The target is a DUF2141 domain-containing protein.

Target sequence: MIVRPALLALMLAAGSAAAADLTVTVSDIRVQTGQLKIAVIGSAEGWDGKAKPAAVDAAPAAGTQATFRFADLPPGAYAVQVMHDENDNGKLDTNFVGMPIEGYGFSNNPPVMRKPTWDEARFELAADGATLVVHLR

Starting binder sequence: SESEEEMRRRLRRILEEPPESEELYAALAAEVVEARERGEMTPEERMMAELMREPMREFKRSIFGQ

All structures and effects on binding here are a prediction model's guesses, presumably reasonable but never measured.

What happens if the starting binder takes A26R and R36H, both in its second helix? Neither old residue has dependable contacts, because the model cannot settle where this binder sits. The modelled interaction gets far stronger, and the mutant becomes the running best. R26 hydrogen-bonds to target Y104 and lies against M113, while H36 rests on target F96. Arginine's reach and histidine's flat ring may supply two anchors, though their contributions cannot be separated.

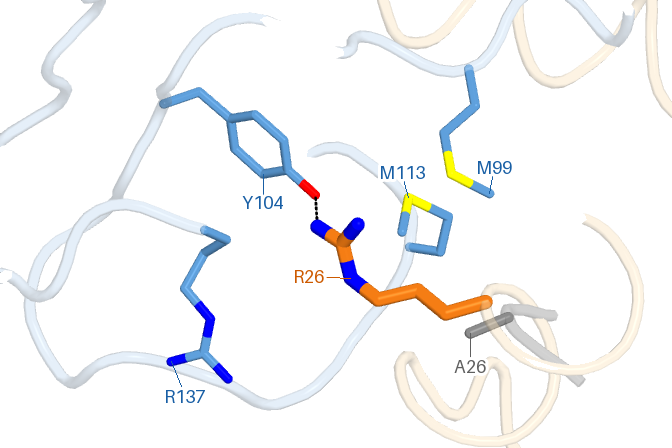
A26R near target M99, Y104, M113 and R137, with the old side chain gray, the new one orange and target residues blue. Here and below, any dashes link polar atoms that lie close in one sampled model; the discussion ignores those that don't recur across predictions.

How does the binder respond to two new aromatic side chains, E20F and F59Y? Its loop residue E20 makes a backbone hydrogen bond with target M113 and a salt bridge with R114, while F59, in the third helix, nestles among target P100, Y104, F106, M113, R114 and K115. By the model, this mutant is far less likely to bind. It has no reliable placement, perhaps because a charge pair vanishes as a hydroxyl enters a crowded site.

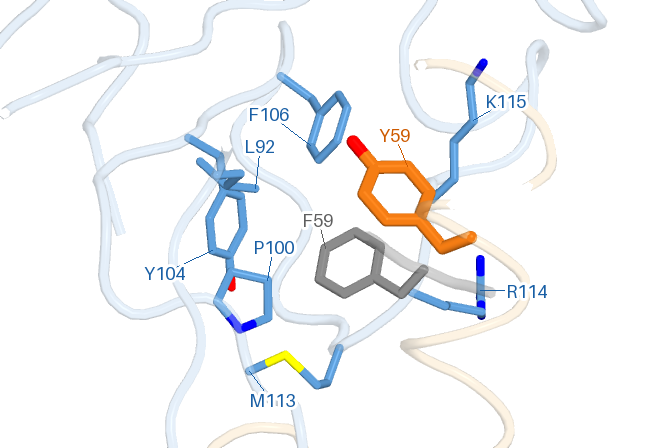
F59Y amid target L92, P100, Y104, F106, M113, R114 and K115.

What about M52W alone, where the third helix touches target V97? The modelled interaction becomes much weaker, and no clear docking arrangement remains. The likely reason is that a rigid, bulky tryptophan cannot fit where a flexible methionine does.

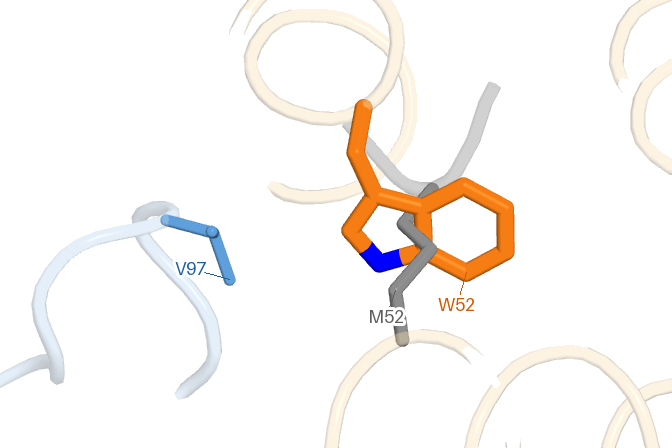
M52W beside target V97.

Where do H36E and I63L lead? Binder H36 leans on target F96, and I63, in the third helix, meets target M83, L92 and Y104. Binding is predicted to be far less likely. E36 still touches target F96, while L63 contacts target L92 and F106. A carboxylate is probably a poor partner for an aromatic face, but the leucine's altered packing could also matter.

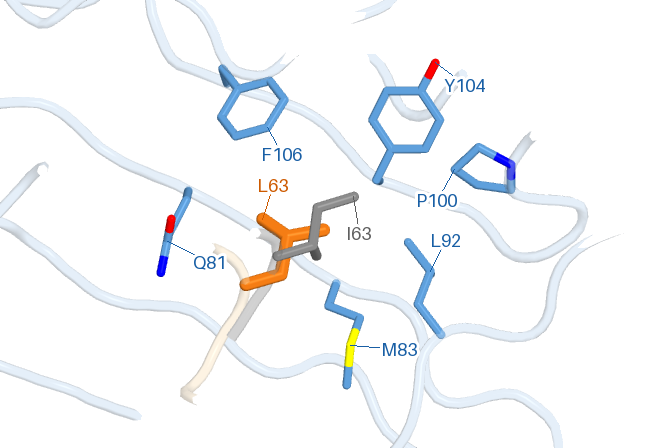
I63L among target Q81, M83, L92, P100, Y104 and F106.

Does P19L matter, given that this binder loop proline has no consistent contact with the target? The modelled interaction gets stronger, and the substitution joins the running best. L19 only grazes target P111; elsewhere, binder Y25 gains contact with target M99 and binder R26 leaves target M113. These shifts explain little, although removing proline may let the loop settle more comfortably.

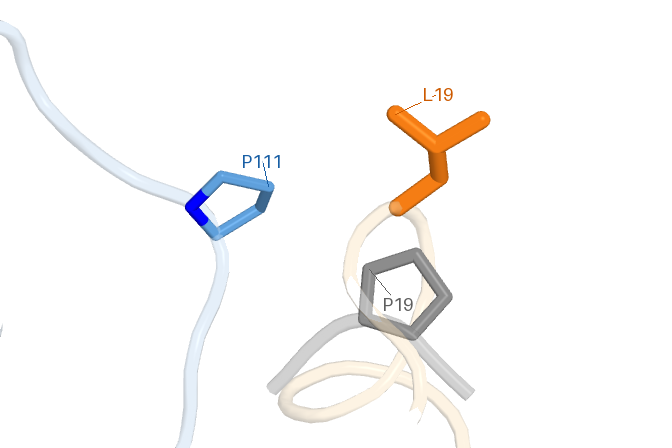
P19L next to target P111.

What follows from A29G with P55N? In the second helix, A29 sits against target M99, whereas P55 in the third has no regular partner on the target. The mutant is less likely to bind, by the model. G29 merely brushes target V97 and M99, and N55 still has no partner. Some polar contacts appear elsewhere, but binder F59 loses target M113 and binder Q66 loses target L92. Glycine may cost both packing and helix stability.

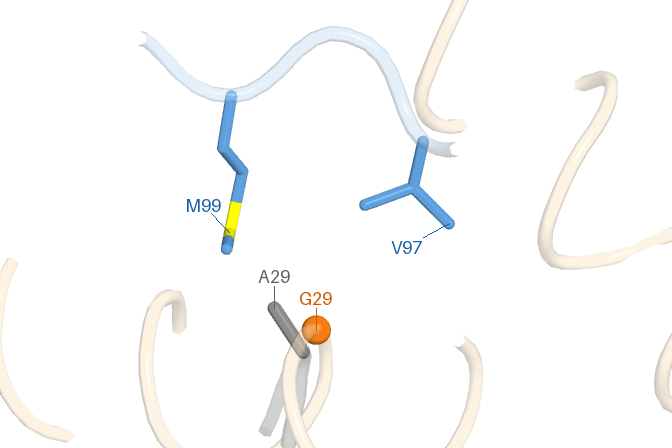
A29G facing target V97 and M99.

How does F59Y fare when paired with E20D? In the running best, E20 just skims target P111, and F59 occupies its site around target Y104 and F106. The modelled interaction weakens sharply. Y59 keeps the same neighbours and D20 forms a salt bridge with target R114, but binder R26 loses its hydrogen bond to target Y104 and sits near the like charge of R137. Suspicion falls on the tyrosine hydroxyl, though both F59Y mutants also alter position 20.

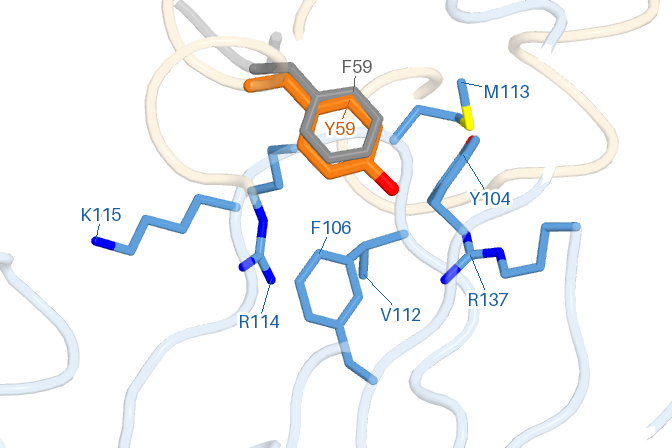
F59Y with target Y104, F106, V112, M113, R114, K115 and R137.

What if the binder takes V33L and R53I? V33 in the second helix touches target V97; R53 in the third lies along target F96 and V97 and hydrogen-bonds to the F96 backbone. The model finds binding much less likely and cannot place the binder reliably. Isoleucine has no side-chain donor for that hydrogen bond, and the larger leucine may crowd the same target loop.

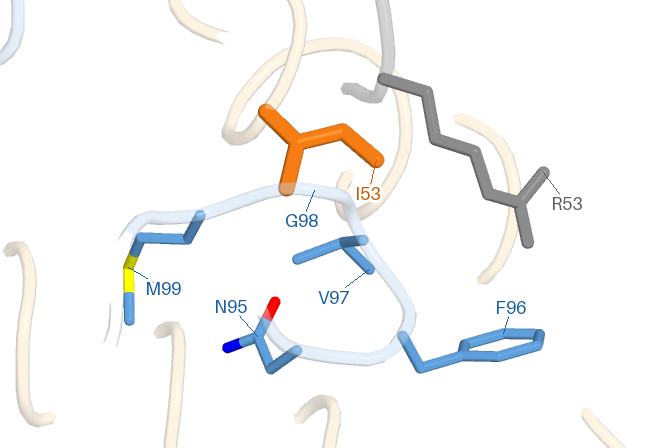
R53I alongside target N95, F96, V97, G98 and M99.

What do larger side chains bring in L19Y and A29V? Binder L19 lightly touches target P111, and binder A29 meets target M99. The modelled interaction gets weaker. Y19 still only grazes P111, while V29 reaches both target V97 and M99. Binder V32 shifts from target V97 to F96, and binder M56 loses target M113, so the branched valine may be nudging its neighbours out of position.

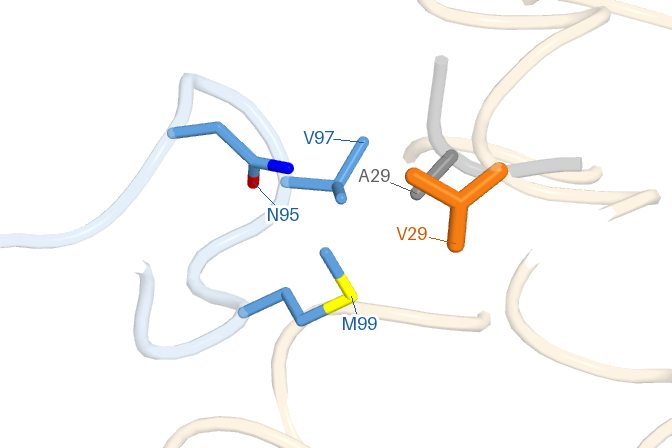
A29V near target N95, V97 and M99.

How do E22D, Y25F and A49L work together? In the second helix, E22 touches target P111, V112 and M113, shares a backbone hydrogen bond with P111 and forms a salt bridge with R137. Binder Y25 covers target M99 and M113, and A49 in the third helix meets target F96. Predicted binding becomes far less likely, with no settled complex. A shorter acid, a missing hydroxyl or extra bulk against F96 could each be responsible.

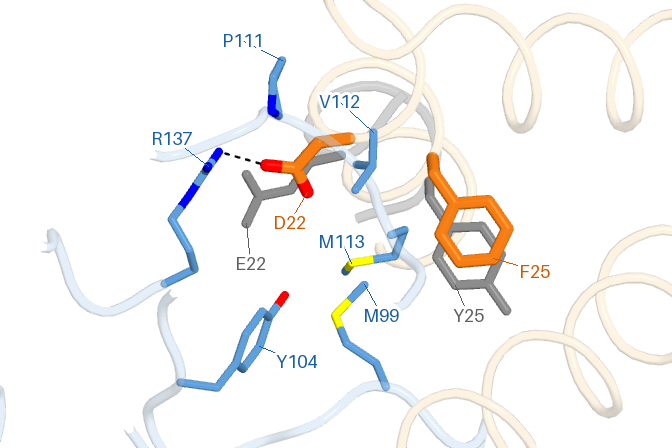
E22D and Y25F with target M99, Y104, P111, V112, M113 and R137.

And if R26E accompanies H36E and I63L? Binder R26 hydrogen-bonds to target Y104, H36 rests on target F96, and I63 contacts target M83, L92 and Y104. The modelled interaction is far weaker than in the running best, and the binder's position becomes uncertain. Glutamate may be unable to replace arginine's hydrogen bond, but the other two substitutions already fare badly without it.

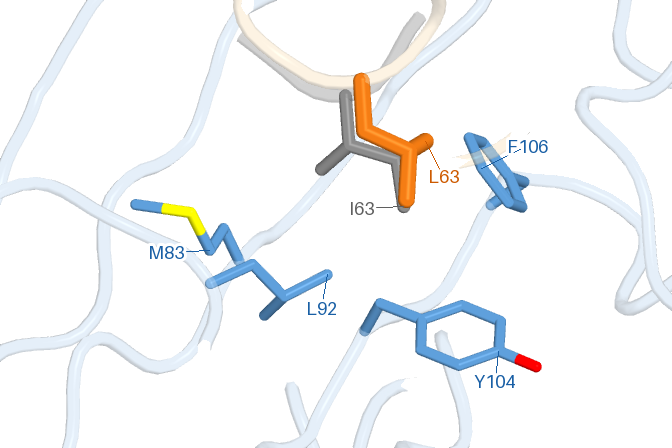
I63L beside target M83, L92, Y104 and F106.

What comes of R26F with S62Q? They replace the binder's hydrogen-bond partner for target Y104 and a third-helix serine lying against target K115. By the model, the chance of binding falls steeply, and no trustworthy arrangement emerges. Phenylalanine cannot make arginine's hydrogen bond, which is a plausible cause, although glutamine might also be too long beside K115.

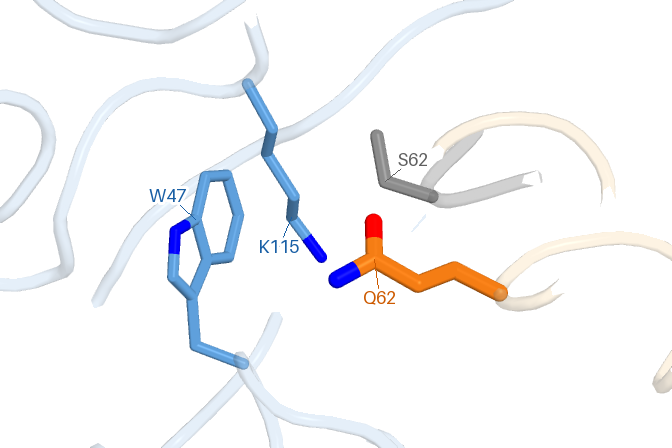
S62Q near target W47 and K115.

Which way do L19I, Y25M and A49R move things? Binder L19 brushes target P111, Y25 lies over target M99 and M113, and A49 faces target F96. The modelled interaction gets much weaker, leaving no dependable contacts to inspect. The two target methionines may prefer a broad ring, and arginine may not fit the space that alanine occupies.

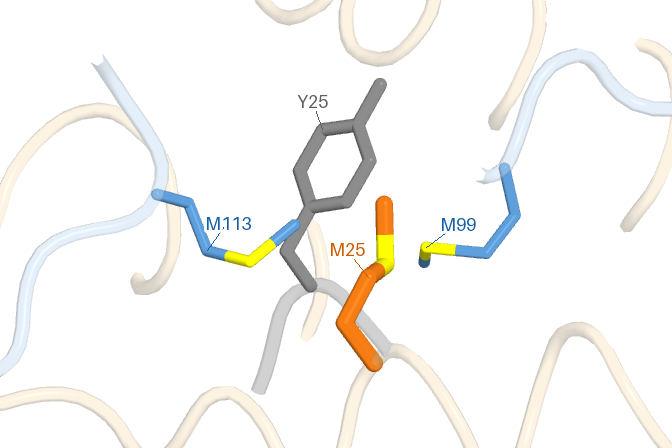
Y25M with target M99 and M113.

What happens with R26M and H36R, which returns position 36 to its starting residue? Binder R26 and H36 engage target Y104 and F96, respectively. This mutant is far less likely to bind, according to the model. M26 lies against target M99 without the hydrogen bond to Y104, and R36 still touches F96. Binder E22, F59 and I63 each lose some packing despite gains elsewhere. The original arginine-histidine pair of substitutions appears to matter, though again neither is isolated.

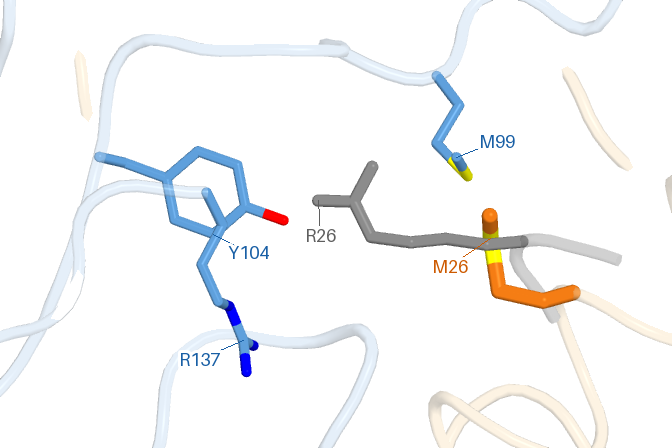
R26M among target M99, Y104 and R137.

How about E17I and L19M in the binder's loop? E17 has no lasting target contact, and L19 scarcely reaches target P111. A weaker modelled interaction results. I17 stays unengaged, and M19 skims target M113 and R114. Binder E20 gains a salt bridge to target R114, but binder K60, I63 and F64 lose contact with target T94, L92 and A39, respectively. The loop may tilt the binder at the third helix's expense.

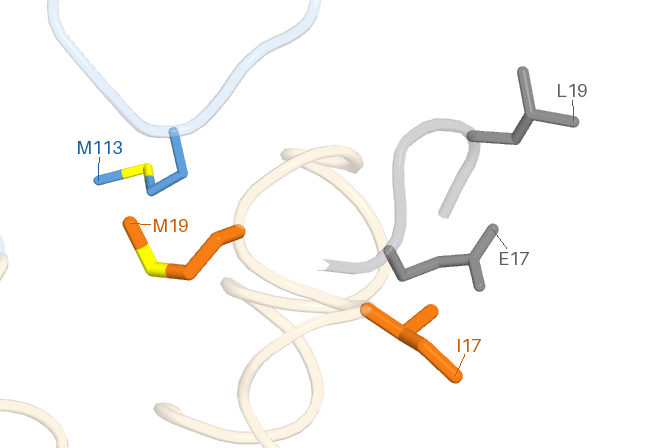
L19M and E17I shown with target M113.

What do the aromatic substitutions V33W and H36F do, where the second helix meets target V97 and F96? The model rates binding as far less likely and finds no convincing placement. Rings suit a hydrophobic patch in principle, so size is a reasonable suspect, particularly with tryptophan replacing valine.

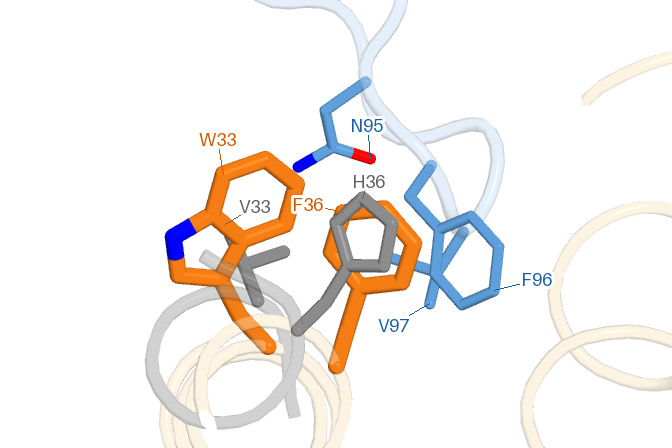
V33W and H36F opposite target N95, F96 and V97.

How does the third helix take R53W, F59E and F64I? R53 holds target F96 and V97, F59 fills the site around target Y104 and F106, and F64 touches target K37, I38, A39, Q81, V82 and M83. The modelled interaction weakens greatly, and the binder has no definite position. Burying a charge at 59 is probably costly, but the mutant also gives up arginine's hydrogen bond and the ring at 64.

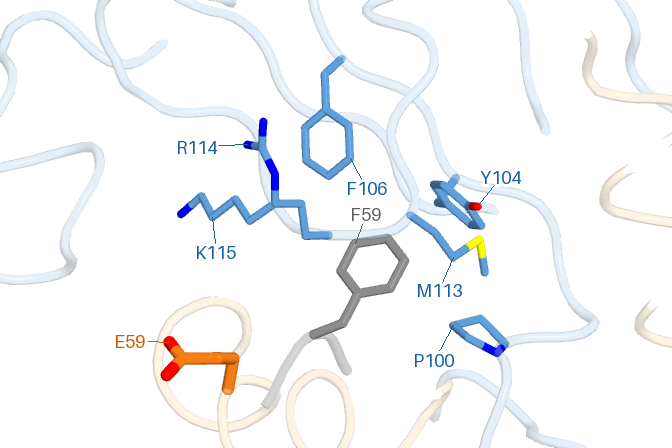
F59E amid target P100, Y104, F106, M113, R114 and K115.

What about E45H, K60L and I63A in that same helix? E45 has no stable target contact, K60 touches target L92 and T94, and I63 meets target M83, L92 and Y104. The mutant is more likely to bind, by the model, and becomes the running best. H45 remains unengaged, and L60 contacts target L92 and P100. A63 touches target F106 and K115, and its backbone hydrogen-bonds to target Q81. Binder F64 gains target L92 and Y104, while binder F59 gives up P100. Leucine plausibly suits this nonpolar patch, and alanine may make room for F64, but no single substitution can claim the credit.

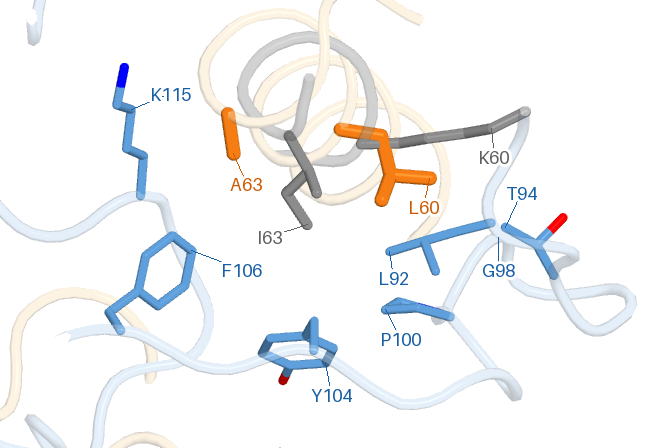
I63A and K60L with target L92, T94, G98, P100, Y104, F106 and K115.

That mutant is the best overall. It carries P19L, A26R, R36H, E45H, K60L and I63A, and its confidently modelled interaction is far stronger than that of the starting binder.

Final binder sequence: SESEEEMRRRLRRILEEPLESEELYRALAAEVVEAHERGEMTPEHRMMAELMREPMREFLRSAFGQ

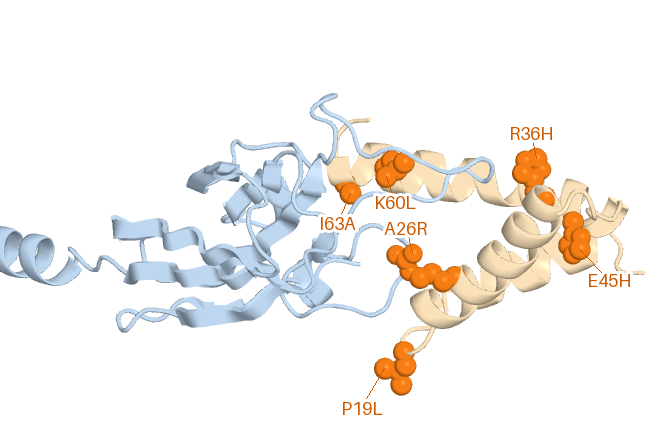
The whole final complex, with the target pale blue, the binder pale orange and side chains that differ from the start as orange spheres.

So what does this target want from a binder? The predictions favor closely fitted, largely hydrophobic packing from two helices. Binder F59 and F64 lay rings against target Y104 and F106, accompanied by a nonpolar L60 and small residues at 62 and 63. Binder V33, H36, M41, A49 and M52 surround target F96 and V97, while binder Y25, A29 and M56 cover the patch formed by target M99 and M113. Long polar side chains appear to fix the alignment: binder E22 pairs with target R137, R26 with target Y104, and R53 with the backbone of target F96. In the binder's loop, leucine is preferred to proline at 19.

The predictions disfavor tryptophan at binder position 52. Less certainly, because these substitutions come in combinations, they also argue against extra bulk at 29, 33 and 49, glycine at 29, a hydroxyl or charge at 59, glutamate at 36, and replacing any of the three polar anchors.